User: The target is a MarR family DNA-binding transcriptional regulator from Pseudomonas borbori.

Target sequence: MEAFFFGYQAFTAKADEMLARRGLSRVHHRILFFIGKYPGLSMKQLLGYLGVSKQALNTPLRQLLEMHLVQSLTAEDDKRKRLLGFTAEGAKLELALRREQAKLLQRAFTEAGETAVDGWLQVNLALGHSLPGTLSSEQD

Starting nanobody, numbered sequentially along the chain: QVQLVETGGGLVQPGGSLRLSCTASGFTISDYLMTWYRQAPGKQRELVAVINSAGDGTNYTDSVRGRFTISRDNTKNMVYLQMNSLKPEDTAVYYCNVWGSNSWGQGTQVTVSS

Predicted structure:
Amino acid sequence: MEAFFFGYQAFTAKADEMLARRGLSRVHHRILFFIGKYPGLSMKQLLGYLGVSKQALNTPLRQLLEMHLVQSLTAEDDKRKRLLGFTAEGAKLELALRREQAKLLQRAFTEAGETAVDGWLQVNLALGHSLPGTLSSEQD
Amino acid sequence: QVQLVETGGGLVQPGGSLRLSCTASGFTISDYLMTWYRQAPGKQRELVAVINSAGDGTNYTDSVRGRFTISRDNTKNMVYLQMNSLKPEDTAVYYCNVWGSNSWGQGTQVTVSS
């Protein structure tokens, strides 16, 4: 329990700092993550991945749109559907966040060794099986 | 000056494969989200696939997921659509475009016929 808690704090610390300098928080980071992983996802899909209400999403998403980090289009074949994607600046920010987290993970993986990394992956996949919208094993 | 030229379409039997190519000229695609759209006769143009500027994120409309793969080569200024397990309902003109652009090329015809 304790190791998982402190590992998570370490994993998020630099990204939280980078986001805070721009007036952004963890909810914005999660939005950016899913838009980066699934460009052109609908509002319905984003809500499903985040597991939050539309009301909880509206303000942070509007902030990203106003800051020109995210852009939206109305689907041509369904005018009720909005599709979300990065701007160039949003892509740069999300990549910078991922790079900092990857540096931390790479150092931890090197220290722990291959067997521990395999175990870590299997444990995390097992934890994730109970969550709706878990897509890490799917080929897109 | 700015052009996207689609190639690789043709006539294929159901279950067959095609690879579409999109060559960009007059600008570089490296900063842009790139898309494939298709339009069947008498239908509205629909989004088929999207790819992030770095190529590390992709998405697809449900009817092609698992059968089509979008990719890009920023050094060659090209976008691709690998189309496997083709079905008659995939018959359409396919267009490559920058995300959000209303400027369309001629497209490339894909015909899947038994």

Expert: All structures and binding outcomes here come from computed models of the complex, and none is measured.

User: What does L33D do in the nanobody's CDR1?

Expert: It is predicted to bind better. Leucine rests against the target's G85 and F86, whereas aspartate hydrogen bonds to the F86 backbone, which suggests that this strand welcomes a polar partner. The binder's Y32 also gains contact with target A88, while its N59 stops packing against target P39. This variant becomes the best design so far.

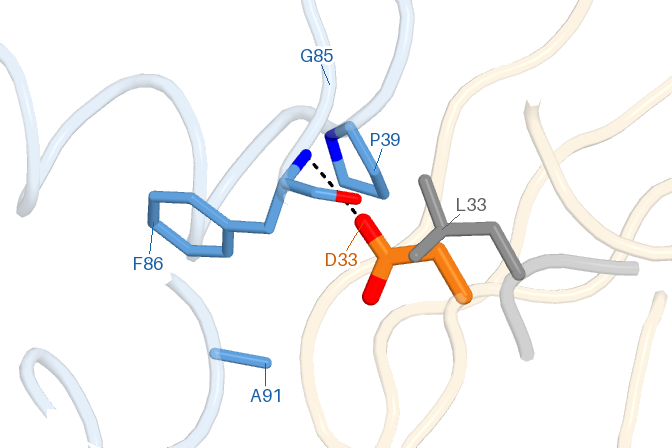
L33D beside target P39, G85, F86 and A91, with the old side chain gray, the new one orange and target residues blue. Throughout, dashed lines are the polar contacts of just the one model drawn; the discussion ignores those that don't recur across predictions.

User: And D31N, in the same loop?

Expert: The calculation sees little difference. Aspartate only grazes the target's A88, A91 and K92, and asparagine lies against K92. The added contact may offset the loss of a negative charge near that lysine. D31 stays.

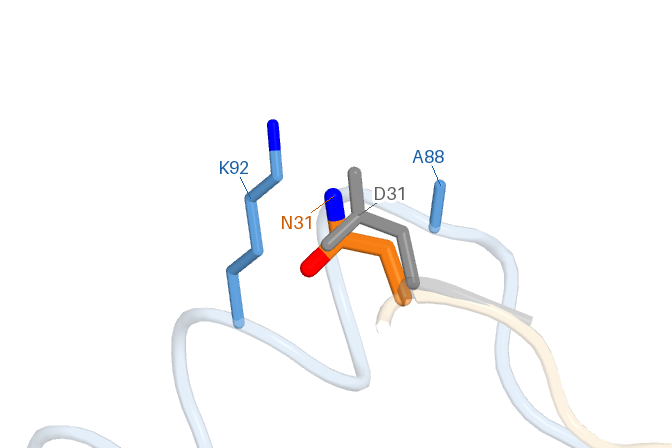
D31N with target A88 and K92.

User: How does D56S fare in CDR2?

Expert: It is expected to reduce affinity. Aspartate forms a salt bridge with the target's R98, which the short, neutral serine hardly reaches. The binder's D33 also loses its hydrogen bond to target F86. The charge pair seems to help hold the interface together, and D56 is retained.

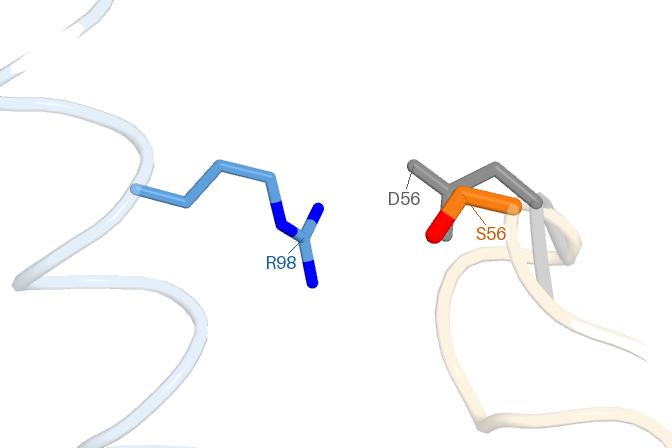
D56S with target R98.

User: What about N59F, also in CDR2?

Expert: This variant is predicted to bind far worse, with no reliable placement on the target. Asparagine sits against the target's Y38 and hydrogen bonds to the backbone of P39. A phenylalanine side chain cannot make that bond, a plausible reason for the decline. The mutation is dropped.

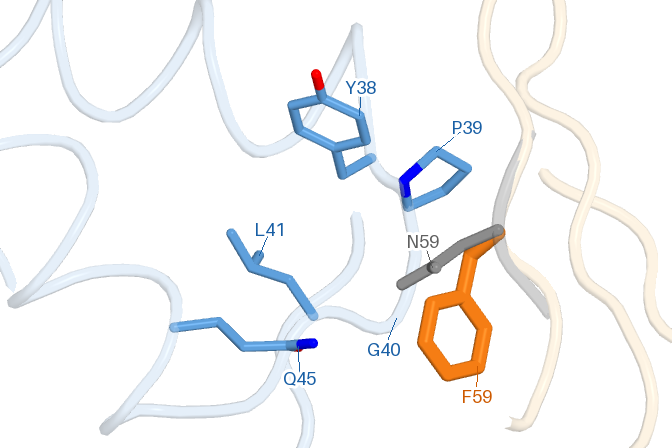
N59F laid onto the earlier design's pose, with target Y38, P39, G40, L41 and Q45.

User: What happens with V50L+G100H, in CDR2 and CDR3?

Expert: The pair is strongly disfavored by the calculation. Binder L50 keeps valine's contact with target P39 and adds G40. Where glycine only skims the target's Q71 and L73, H100 presses against both and hydrogen bonds to the S72 backbone. However, the binder's Y32 loses target A88, and its D33 loses the bond to F86. Extra bulk may shift the nanobody at CDR1's expense, but this variant cannot separate the two mutations. Neither is kept.

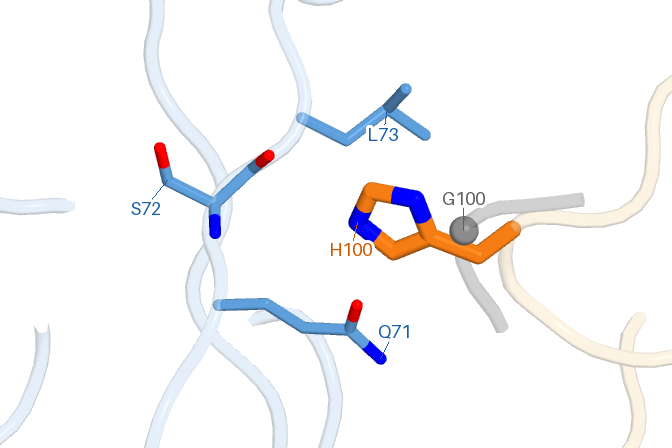
G100H with target Q71, S72 and L73.

User: And N52Y+G57E, both in CDR2?

Expert: They are predicted to be very harmful, leaving the binding arrangement uncertain. Before the change, binder N52 hydrogen bonds to the backbone of target G36 and touches P39, while G57 lies at the fringe of the target's G36, K37 and P39. Losing that bond or crowding this tight spot could each be responsible. Both are discarded.

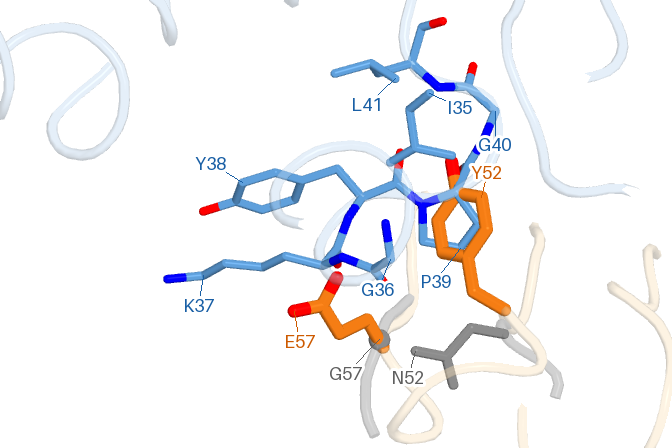
N52Y+G57E laid onto the earlier design's pose, with target I35 through L41.

User: What does T58S do in that loop?

Expert: It is predicted to be harmless, but no improvement. Threonine has only glancing contact with the target's K37, Y38 and P39. With serine, the binder's backbone hydrogen bonds to that of K37, an interaction that needs no particular side chain. T58 remains.

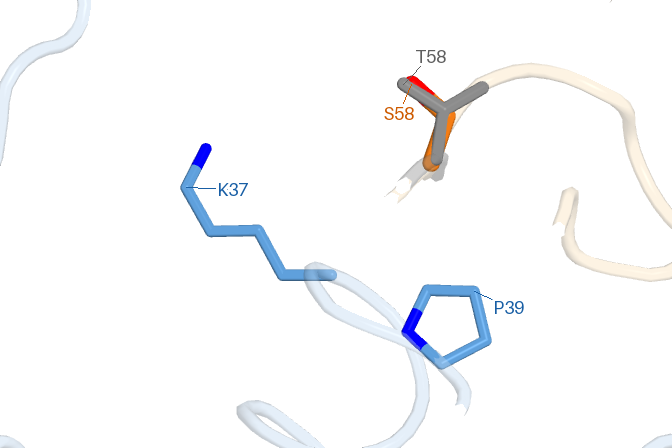
T58S with target K37 and P39.

User: How about D31G+G57L, in CDR1 and CDR2?

Expert: This combination is expected to reduce affinity sharply, and it yields no dependable model of the complex. Both original residues are peripheral, binder D31 near target A88, A91 and K92, and binder G57 near target G36, K37 and P39. Both variants replacing G57 fare badly, hinting that glycine's small size or flexibility matters, though each carries another mutation. The best design so far is unchanged.

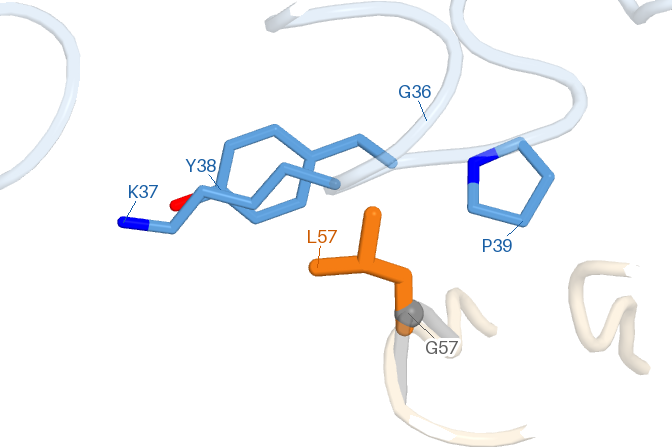
G57L laid onto the earlier design's pose, with target G36, K37, Y38 and P39.

User: What is the effect of T58V?

Expert: Predicted binding stays about the same. Like serine, valine replaces threonine's light contacts with a backbone-to-backbone hydrogen bond to target K37. Since either the methyl or the hydroxyl can go, this side chain probably contributes little. Threonine is left in place.

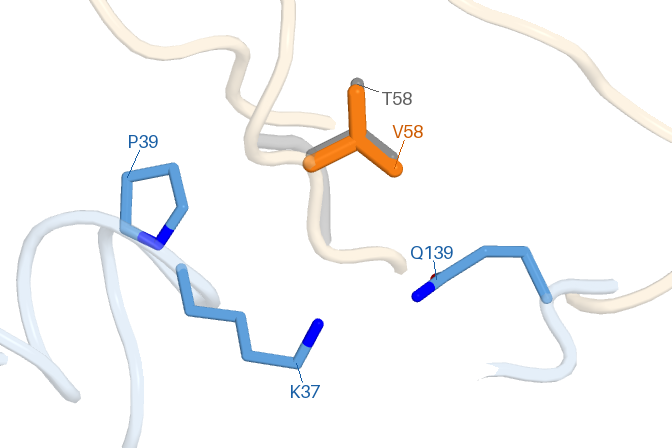
T58V with target K37, P39 and Q139.

User: And N59V next door?

Expert: It is predicted to bind much worse, again without a trustworthy pose. Valine is far smaller than phenylalanine, so bulk alone is an unlikely explanation. Both lack the amide with which asparagine, seated against target Y38, can bond to the P39 backbone. N59 is preserved.

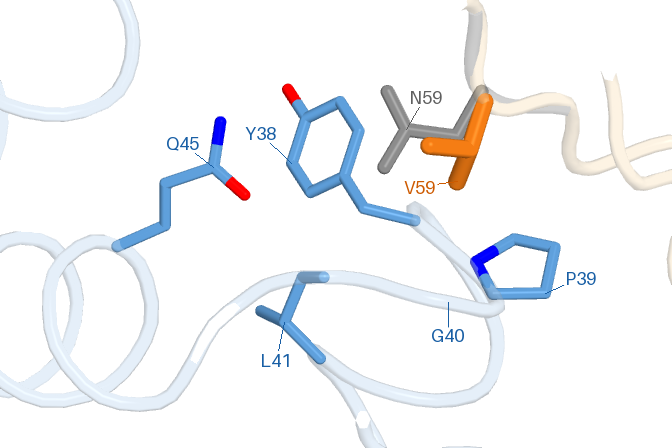
N59V laid onto the earlier design's pose, with target Y38, P39, G40, L41 and Q45.

User: What does W99F do in CDR3?

Expert: It is expected to enhance affinity. Tryptophan lies against the target's G40, L73, L83, L84 and G85 and hydrogen bonds to the Q71 backbone. Phenylalanine keeps that packing, adds packing on Q71, and bonds to Q71 through its own backbone. The smaller, nonpolar ring may fit this leucine-rich patch more comfortably. The best design so far now carries L33D+W99F.

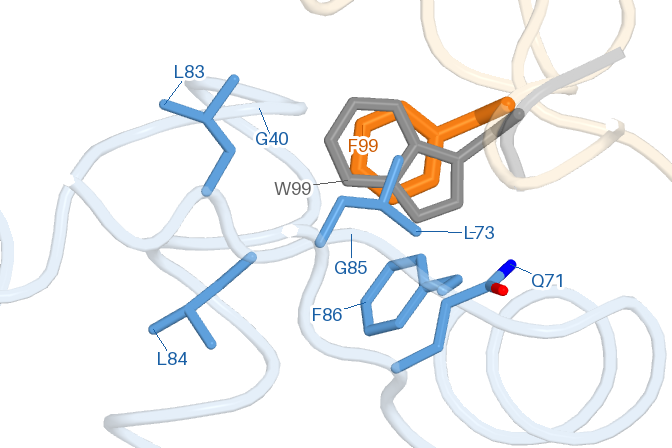
W99F with target G40, Q71, L73 and L83 through F86.

User: How does G100L fare beside it?

Expert: The calculation strongly disfavors it. Leucine leans on target Q71 and L73, which glycine scarcely meets, but the binder loses contacts elsewhere: Y32 with target A88, D33 with F86, and F99's backbone bond with Q71. The same CDR1 losses accompany V50L+G100H, suggesting that bulk at position 100 pushes the nanobody out of position. Glycine stays.

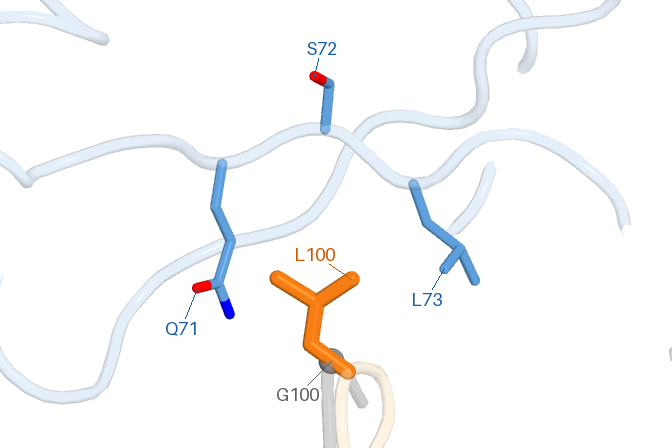
G100L with target Q71, S72 and L73.

User: What about I51F in CDR2?

Expert: It is predicted to bind worse. Isoleucine and phenylalanine both merely brush target P39, so the contacts do not explain the result. The mutation is not adopted.

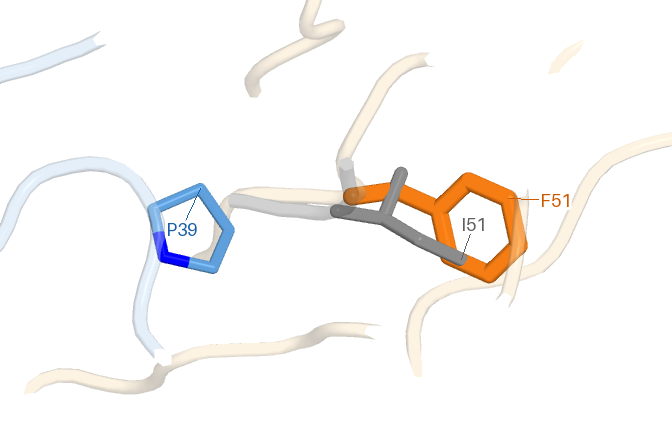
I51F with target P39.

User: And D33Q+A54V, in CDR1 and CDR2?

Expert: Together they are predicted to be helpful. The longer glutamine keeps aspartate's hydrogen bond to the target's F86 backbone, adds one to the I35 backbone, and packs against P39, G85 and F86. Its amide can both donate and accept hydrogen bonds, which suits exposed backbone. Binder A54 hardly meets target L95 and R98, whereas valine makes a hydrophobic contact with L95. Either mutation or both could supply the gain, and both join W99F in the best design so far.

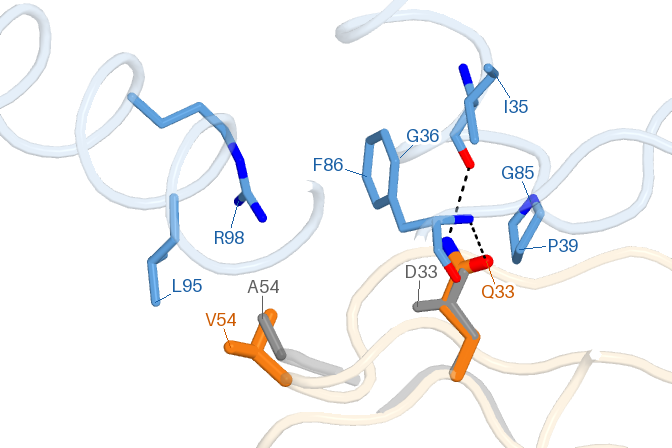
D33Q+A54V with target I35, G36, P39, G85, F86, L95 and R98.

User: What does S53T do in CDR2?

Expert: It is predicted to be roughly neutral. Both residues sit at the edge of target A91. Binder N52 gains packing on target G36, while Q33 loses G85 and V54 loses L95, changes that may cancel out. S53 is kept.

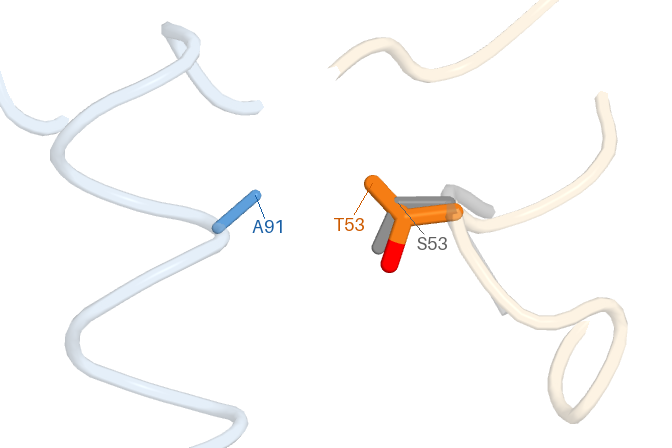
S53T with target A91.

User: How about F99Y in CDR3?

Expert: It is expected to reduce affinity greatly. Tyrosine retains most of phenylalanine's contacts but trades packing on target L83 for a hydrogen bond to its backbone. Elsewhere, binder Q44 loses target D77, R45 loses its salt bridge with E76, and N59 stops packing on Y38. Accommodating the hydroxyl may shift the nanobody enough to break these contacts, so F99 stays.

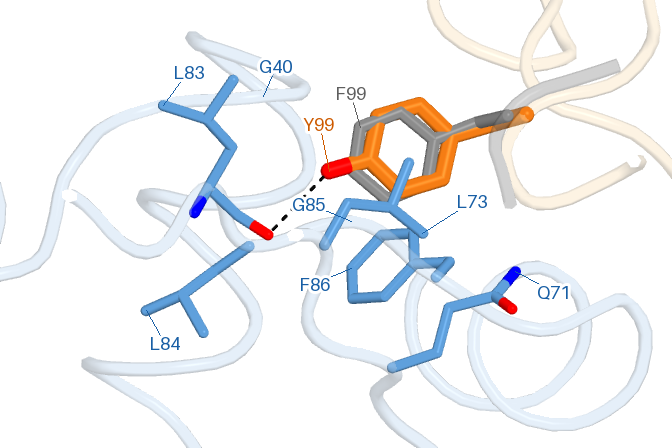
F99Y with target G40, Q71, L73 and L83 through F86.

User: Which design comes out best, and what does this target want from a binder?

Expert: The best carries L33Q+A54V+W99F and is predicted to bind far better than the start, with a confidently modelled interface.

Final sequence: QVQLVETGGGLVQPGGSLRLSCTASGFTISDYQMTWYRQAPGKQRELVAVINSVGDGTNYTDSVRGRFTISRDNTKNMVYLQMNSLKPEDTAVYYCNVFGSNSWGQGTQVTVSS

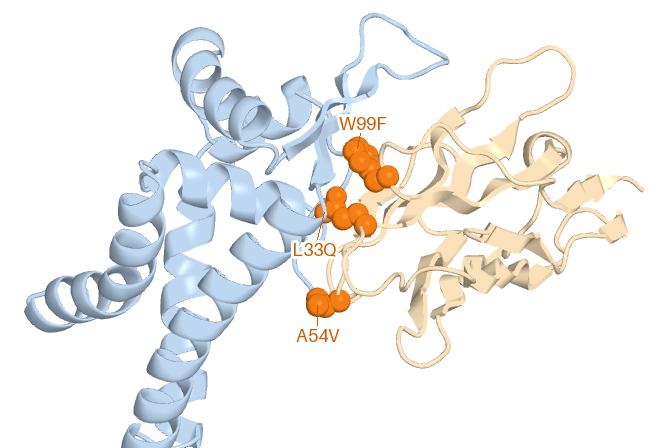
The final complex, with the target pale blue, the binder pale orange and side chains differing from the start as orange spheres.

The predictions favor polar side chains that reach the target's backbone: binder Q33 to I35 and F86, N52 to G36, and N59 to P39. They also favor phenylalanine at binder position 99, over tryptophan or tyrosine, against the patch around target L73, L83 and L84. Small hydrophobic residues, binder V50 and V54, cover target P39 and L95, though neither is varied alone.

Salt bridges join binder D56 to target R98, D31 to K92, and framework R45 to E76. The D56 charge appears worth keeping, whereas position 31 tolerates asparagine. Positions 53 and 58 accept the small substitutions tried.

The calculations argue against hydrophobic replacements for binder N59, phenylalanine at 51, and bulk at G100 or, less certainly, G57. Here a new local contact is a poor trade when it costs established ones elsewhere.